The surface we are looking at is a patchwork of strands and loops, with aromatic rings set among polar and charged side chains. It belongs to a DUF427 domain-containing protein from an unclassified Marinomonas, and our binder is a nanobody. Every structure and binding effect here is computed; none is measured.

The target sequence: MLKKAPGFIDNPLHKIVITPSNTTAKVSYEGHVIAMSSHLLILDEAGLSKVVYIPVKDIKMSLLAENQHKTYCPYKGHASYWSLMLEKKTIENLAWGYKSPFLECESLINHLAFYQNKVEIELIG

The starting nanobody: DVQLVESGGGLVQPGGSLRLSCAASGRTSSIYSMGWFRQAPGKAREFVVAIDRFGNTLDAVSLEGRFTISRDNAKNTVYLQINSLRPEDTAVYYCASLMYGHGSIDSDESNVDYWGQGTLVTVSS

Structure prediction before any mutation:
């Protein structure tokens, strides 16, 4: 059973909305396709820019390596981070996800998001 | 785009205090968090402190609470109050911002989206 997020105790008007989307997202880096999915979650948090979350099953996880970097969000939980491992280079911490998110964000389980400034994210129709 | 301009650096005596400012301009509504890194001569740049748009803070533990961040939302400005200055605090202090998409305050400099030019703080005996 997932725990309730403690952040909402201090900031009860903080708003997170997670909406399914059938829009296709293609995530790539220098021509390497990392992910392609039509089963997206769109996270809209407190008026911030929307974030696209992609199911792990639609991500080429063999290209990614989890590292020890962690961050904490009092609304979503502890985030884990993944780097892109290519033969000639590593792109550090280009993706994140919540393995055990707080209850209010439980749908984020088994999804990753990608940094828009480190990858190409194309939304197709 | 976002531009960050630091001010307030200079020469100070040990034991003194200094207040740095970082004013953001441009697409400031997209900023998730702002904070400070520093780079001492011959050392790697290190995280100091950050504050997100909701008022949550993250401090580097090694700085023993001598560094306090605050934010003036009306001016899109963050401040770094440095107390009990030591010679080892001599460094170039960089303002940093993370745009939406991170979800958390992040102390990893590779995830910083925008940097200021830096302001030099010199503590001399």
């Amino acid at each position: 059973m997932l725990k309730k997020a403690p952040g909402f105790i201090d900031n009860p008007l903080h708003k997170i909305v997670i909406t399914p989307s059938n829009t296709t997202a293609k995530v790539s880096y220098e021509g390497h396709v990392i992910a392609m999915s039509s089963h997206l979650l769109i996270l809209d948090e407190a008026g911030l820019s929307k974030v696209v979350y992609i199911p792990v099953k639609d991500i080429k996880m063999s290209l990614l390596a989890e590292n020890q970097h962690k961050t904490y969000c009092p609304y979503k939980g502890h985030a884990s981070y993944w780097s892109l491992m290519l033969e000639k280079k590593t792109i550090e911490n280009l993706a994140w996800g919540y393995k055990s998110p707080f209850l209010e964000c439980e749908s984020l389980i088994n999804h990753l998001a990608f940094y828009q400034n480190k990858v190409e994210i194309e939304l197709i129709g | 785009d976002v531009q960050l301009v630091e001010s307030g650096g200079g020469l100070v005596q040990p034991g003194g205090s200094l207040r740095l400012s970082c004013a953001a301009s441009g697409r400031t509504s997209s900023i998730y968090s702002m904070g400070w890194f520093r780079q001492a001569p011959g050392k790697a740049r290190e995280f100091v402190v950050a504050i997100d748009r909701f008022g949550n803070t993250l401090d580097a533990v090694s700085l023993e609470g001598r560094f306090t961040i605050s934010r003036d939302n009306a001016k899109n400005t963050v401040y770094l109050q440095i107390n009990s200055l030591r010679p080892e605090d001599t460094a170039v202090y960089y303002c940093a911002s993370l745009m939406y998409g991170h979800g958390s305050i992040d102390s990893d400099e590779s995830n910083v989206d925008y940097w200021g030019q830096g302001t030099l703080v010199t503590v001399s005996s």

Numbering runs sequentially along each chain, not by an antibody scheme. Swaps are always in the binder, and each trial is compared with the parent sequence, the best design up to that point.

## Trial 1: Gly103

We begin with Gly103→Leu in CDR3. The starting design has no reliable pose, so we cannot say what the glycine touches. The variant is inferior by the score, and its placement is just as uncertain.

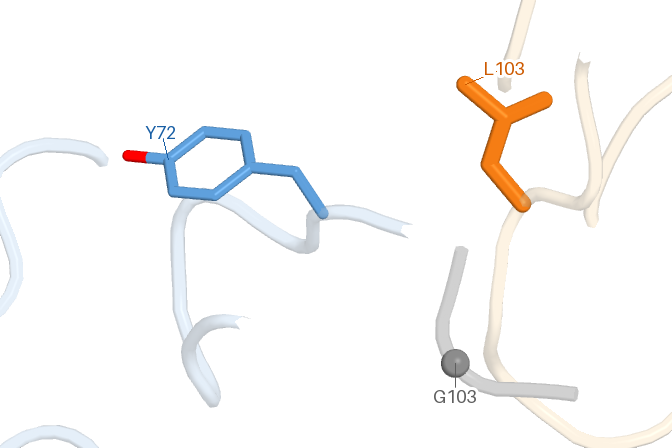
Gly103→Leu near target Tyr72, with the old binder overlaid on the new pose, the old residue gray, the new orange and the target blue. Dashes in these pictures mark polar contacts in a single prediction; the text follows the consensus of the predictions, so the two can differ.

## Trial 2: Phe54

Phe54→Arg puts a positive charge in place of a CDR2 ring whose partners are unknown. By the score, this is inferior. No dependable pose emerges to tell us why.

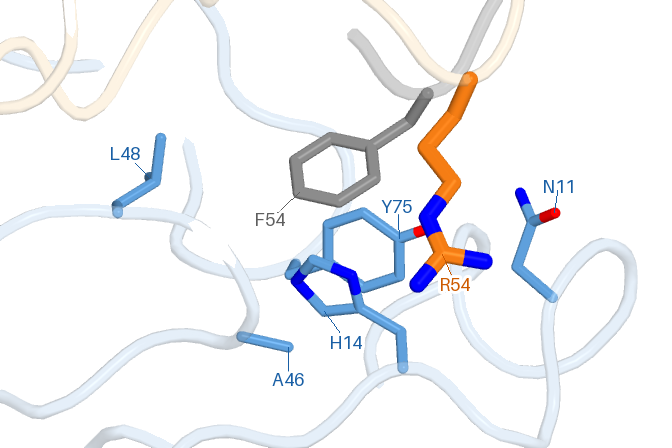
Phe54→Arg with target His14, Ala46 and Leu48.

## Trial 3: Ile105

Ile105→Pro constrains the CDR3 backbone, again at a residue without assignable contacts. The result is inferior by the score, and the binding geometry stays unresolved.

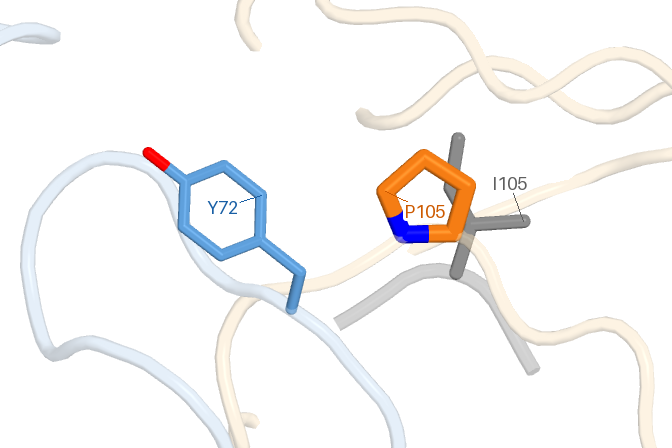
Ile105→Pro near target Tyr72.

## Trial 4: Tyr32 and Asn56

Now take Tyr32→Phe in CDR1 with Asn56→Phe in CDR2, neither old residue having known partners. The pair is superior by the score and enters the parent sequence.

A credible pose appears, with Phe32 against target Leu48 and Phe56 against target Tyr72 and Pro74. Covering these hydrophobic side chains plausibly anchors the binder, though we cannot divide the credit between the swaps.

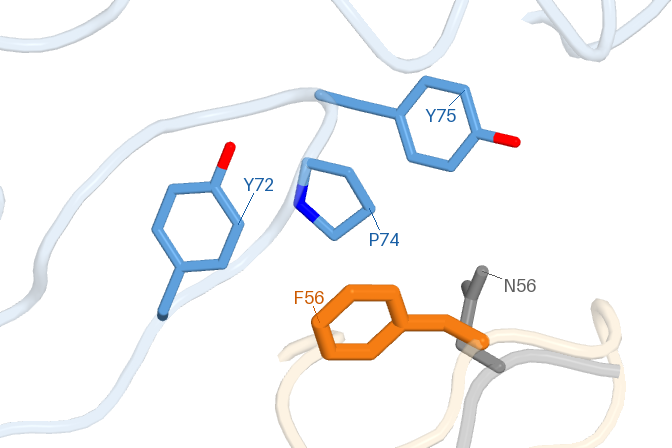
Asn56→Phe with target Tyr72, Pro74 and Tyr75.

## Trial 5: Ser104

Ser104→Thr adds a methyl group to a CDR3 residue that grazes target Thr71, Tyr72, Cys73 and Tyr98. It proves far inferior by the score. The pose becomes unreliable, perhaps because this pocket has no room for a branched side chain.

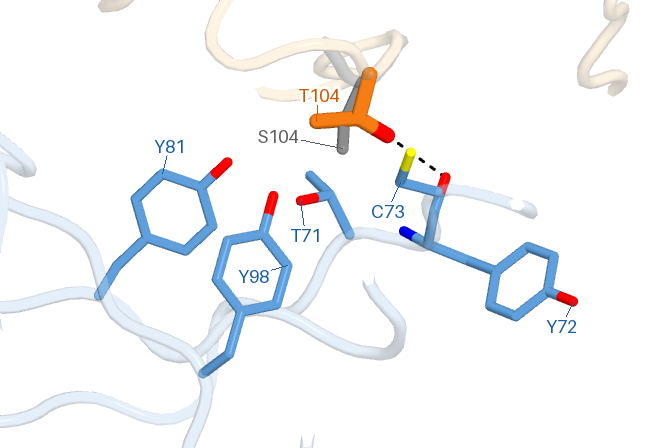
Ser104→Thr among target Thr71, Tyr72, Cys73 and Tyr98.

## Trial 6: Tyr100 and Asn111

Tyr100→Arg comes with Asn111→Ser, both in CDR3. The tyrosine has no consistent partner, while the asparagine hydrogen-bonds to target Lys118.

The score rates the combination inferior, and the pose is uncertain. Serine may fall short of the lysine, but arginine could equally be responsible.

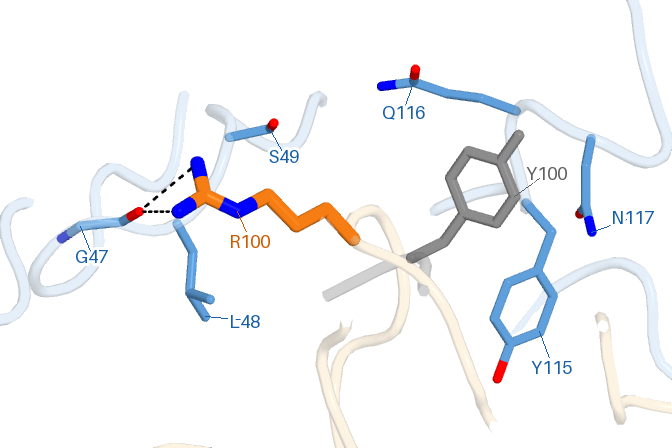
Tyr100→Arg near target Leu48, Ser49 and Tyr115.

## Trial 7: Phe32 and Tyr100

Phe32→Trp enlarges the ring resting on target Leu48, and Tyr100→Phe removes a hydroxyl from a residue without lasting contacts. Together they are far inferior by the score. No trustworthy pose remains; crowding at Leu48 is one possibility, but neither swap is isolated.

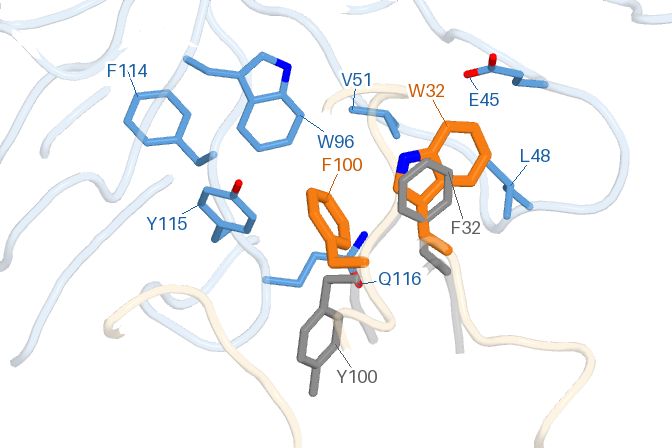
Phe32→Trp and Tyr100→Phe with target Leu48, Val51 and Trp96.

## Trial 8: Asp106

Asp106→Pro replaces a CDR3 residue that hydrogen-bonds to target His69 and lies against both it and Thr71. By the score, the variant is far inferior, and its placement is unclear. Proline removes the carboxylate and restricts the backbone, and either change could unseat the loop.

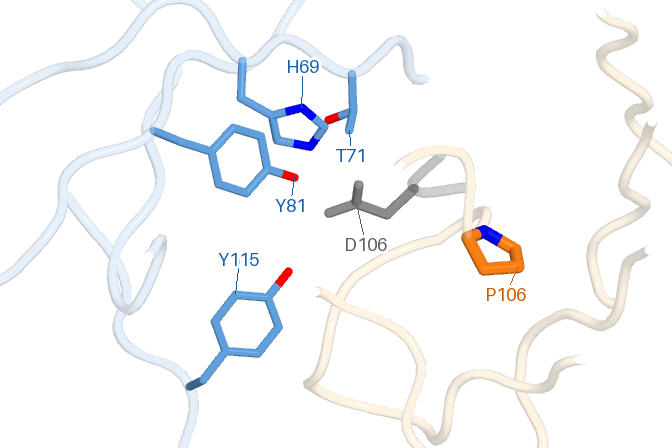
Asp106→Pro overlaid on the earlier pose, with target His69, Thr71 and Tyr115.

## Trial 9: Phe32 and Phe54

Phe32→Tyr restores the original residue beside target Leu48, while Phe54→Leu replaces a ring nestled against target His14, Ala46 and Leu48. This pairing is inferior by the score, with no secure pose. Both swaps alter the covering of Leu48, which may prefer broad, nonpolar rings.

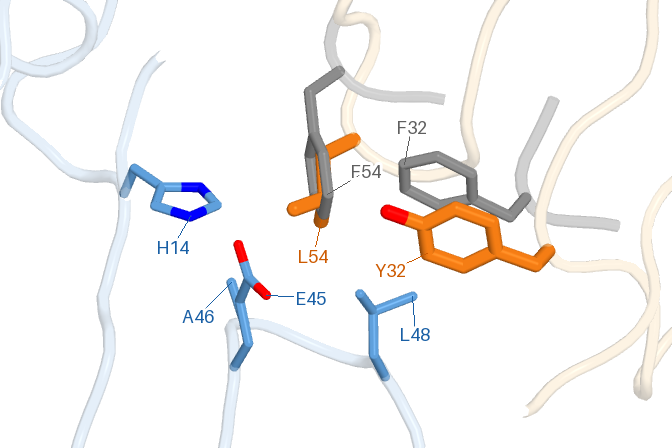
Phe32→Tyr and Phe54→Leu around target His14, Ala46 and Leu48.

## Trial 10: Tyr100 and Ser107

Tyr100→Leu changes the tyrosine that lacks a regular partner, and Ser107→Met lengthens a CDR3 residue brushing target His69. The outcome is far inferior by the score. With the pose now doubtful, contacts cannot explain the drop.

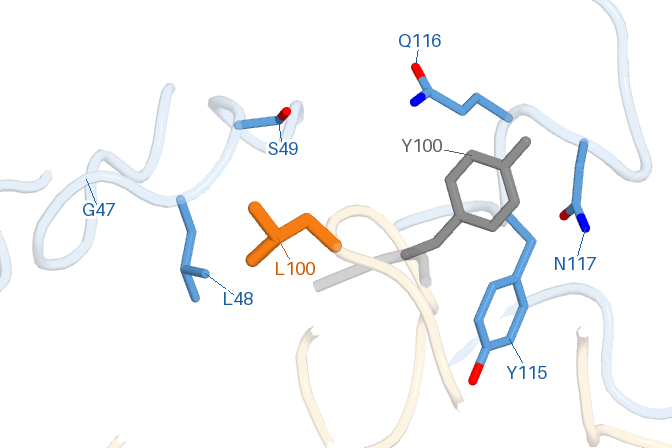
Tyr100→Leu overlaid on the earlier pose, near target Leu48, Ser49 and Tyr115.

## Trial 11: Phe56 and Ser107

Phe56→Tyr adds a hydroxyl to the ring on target Tyr72 and Pro74, and Ser107→Thr adds a methyl beside target His69. The score finds this superior, so both swaps are carried forward.

Each residue keeps the same partners, leaving the gain unexplained locally. In this new parent sequence, however, binder Tyr100 engages the target.

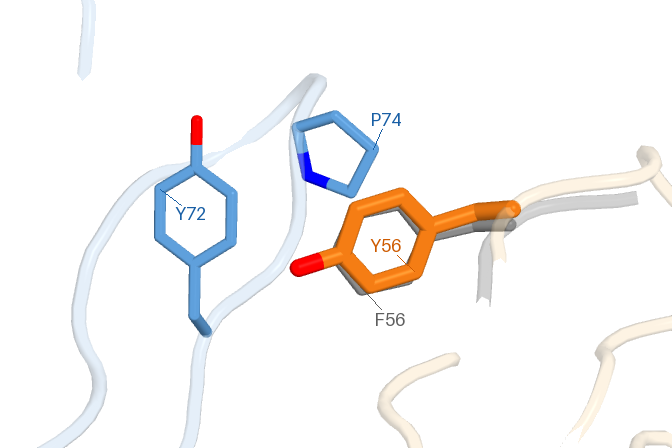
Phe56→Tyr with target Tyr72 and Pro74.

## Trial 12: Tyr100

Here is Tyr100→Leu alone. The tyrosine now lies against target Leu48, Ser49 and Val51, and hydrogen-bonds to the Ser49 backbone.

Leucine is inferior by the score. It retains only the Leu48 contact, so the loss could reflect either reduced packing or the missing hydrogen bond.

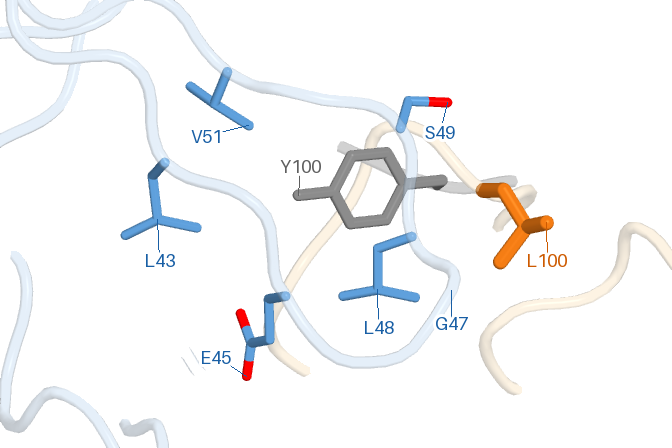
Tyr100→Leu with target Leu48, Ser49 and Val51.

## Trial 13: Asp113

Asp113→Asn neutralizes a CDR3 residue at the edge of target Asn117. The two versions are about level by the score, and the parent sequence stands. Asparagine makes the same faint contact, suggesting that this charge matters little.

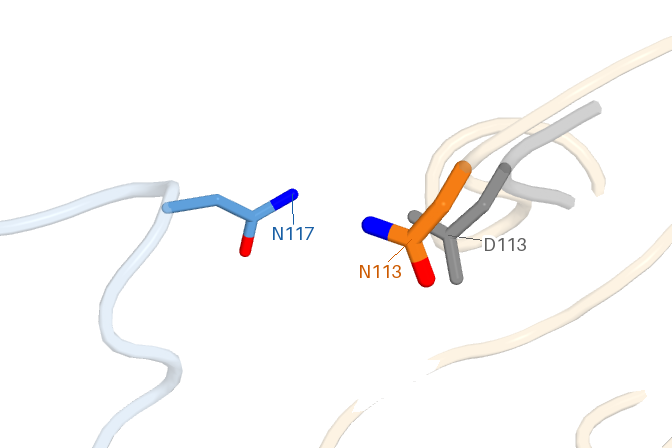
Asp113→Asn beside target Asn117.

## Trial 14: Arg53 and Tyr100

Arg53→Asn shortens a CDR2 side chain leaning on target Leu48. With it, Tyr100→Leu replaces the ring that contacts target Leu48, Ser49 and Val51.

The double swap is far inferior by the score, without a convincing pose. Since leucine alone costs less, arginine's long aliphatic stem probably helps cover Leu48.

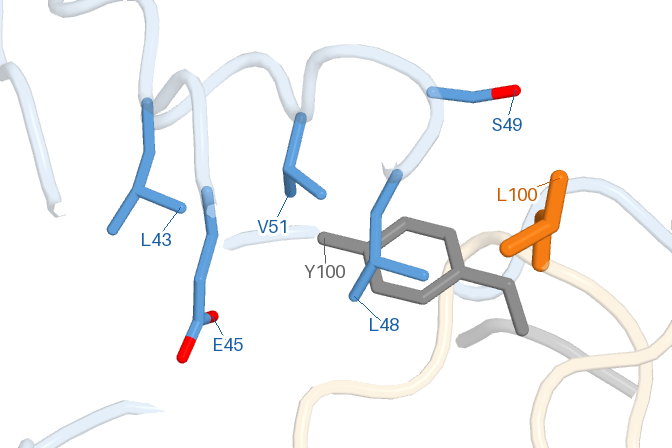
Tyr100→Leu near target Leu48, Ser49 and Val51.

## Trial 15: Tyr100

Tyr100→Ser trades that same ring, with its packing and its bond to the target Ser49 backbone, for a small side chain. Serine is superior by the score and joins the parent sequence.

It still touches Leu48, and it hydrogen-bonds to both the backbone and side chain of Ser49. Elsewhere, binder Asn111 gains a bond to the target Asn93 backbone. Tyrosine and serine share a hydroxyl that leucine lacks, so hydrogen bonding seems to matter more here than bulk.

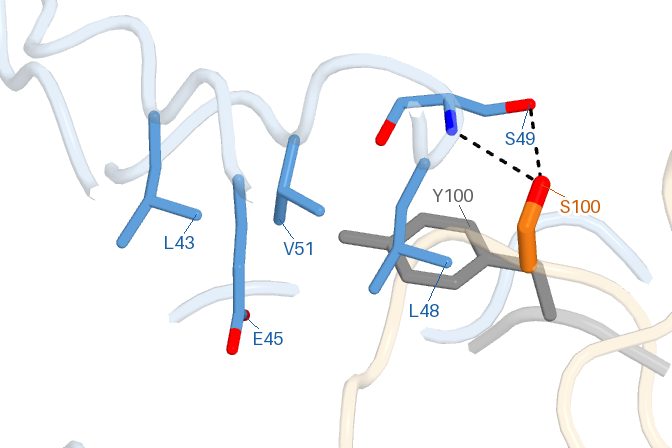
Tyr100→Ser with target Leu48, Ser49 and Val51.

## Trial 16: Phe32

Phe32→Thr puts a short polar residue where the ring meets target Leu48. By the score it is far inferior, and the pose is no longer dependable. Threonine is probably too small and polar to shield the leucine.

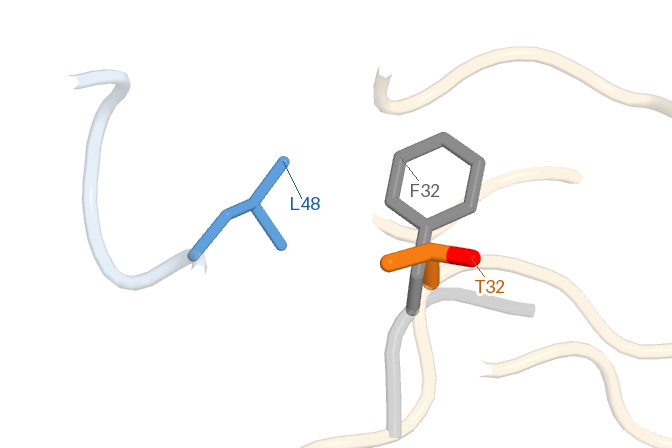
Phe32→Thr beside target Leu48.

## Trial 17: Leu98

Leu98→Gln introduces an amide at a CDR3 position with no persistent target contact. This one is superior by the score, and we keep it.

Glutamine only skims target Tyr115, but binder His102 gains a hydrogen bond to target Trp96. The benefit may be indirect, through how the loop sits.

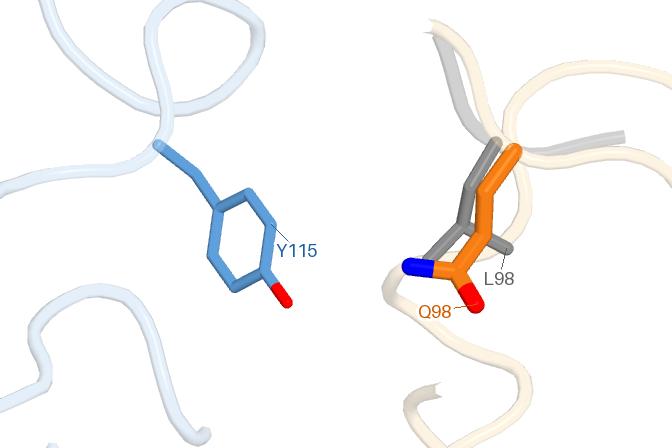
Leu98→Gln beside target Tyr115.

## Trial 18: Gly101

Gly101→Pro stiffens CDR3 where it lightly touches target Leu48, Ser49 and Val51. The variant comes out inferior by the score.

Proline settles against target Trp96 and Tyr115. Binder His102 gains packing with target Tyr81 and hydrogen bonds to Tyr98 and Tyr115, but loses its bond to Trp96. Binder Ser100 gives up its Leu48 contact and its bond to the Ser49 side chain. The new contacts apparently do not repay those displaced.

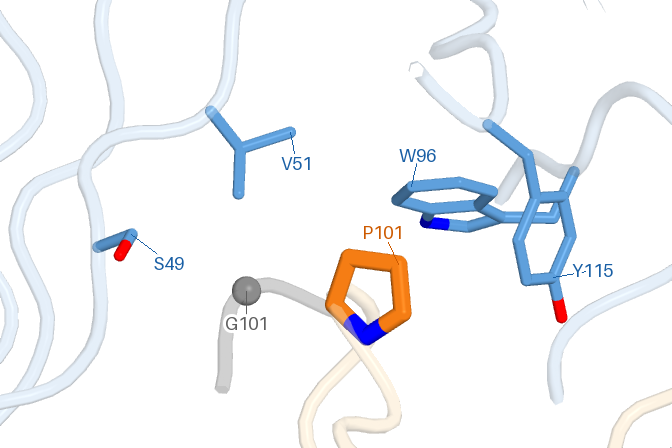
Gly101→Pro with target Ser49, Val51, Trp96 and Tyr115.

## What this target wants

The best design comes from trial 17 and carries Tyr32→Phe, Asn56→Tyr, Leu98→Gln, Tyr100→Ser and Ser107→Thr. It is far superior to the start by the score, with a confidently predicted interface.

Its sequence: DVQLVESGGGLVQPGGSLRLSCAASGRTSSIFSMGWFRQAPGKAREFVVAIDRFGYTLDAVSLEGRFTISRDNAKNTVYLQINSLRPEDTAVYYCASQMSGHGSIDTDESNVDYWGQGTLVTVSS

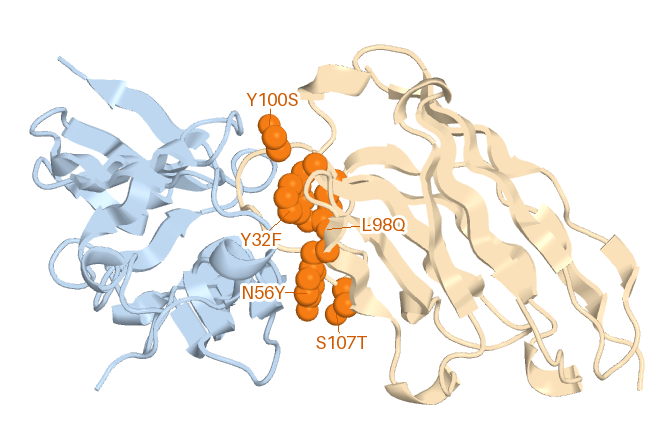
The final complex, target pale blue and binder pale orange, with side chains that differ from the start as orange spheres.

The predictions favor covering target Leu48 with binder Phe32, Phe54 and the long Arg53, and placing an aromatic ring at binder position 56 against target Tyr72 and Pro74.

In CDR3, they favor polar side chains. Binder Ser100 hydrogen-bonds to target Ser49, His102 to Tyr81 and Trp96, and Asp106 to His69 and Tyr115. Binder Asp108 and Asn111 bond to target Asn93, while Ser110 and Asn111 reach Lys118. Several of these roles rest on the modelled structure alone. Glutamine suits binder position 98, and the charge at 113 appears dispensable.

In the binder, the predictions argue against a small polar residue at 32, leucine at 100, branching at 104, and proline at 101 or 106.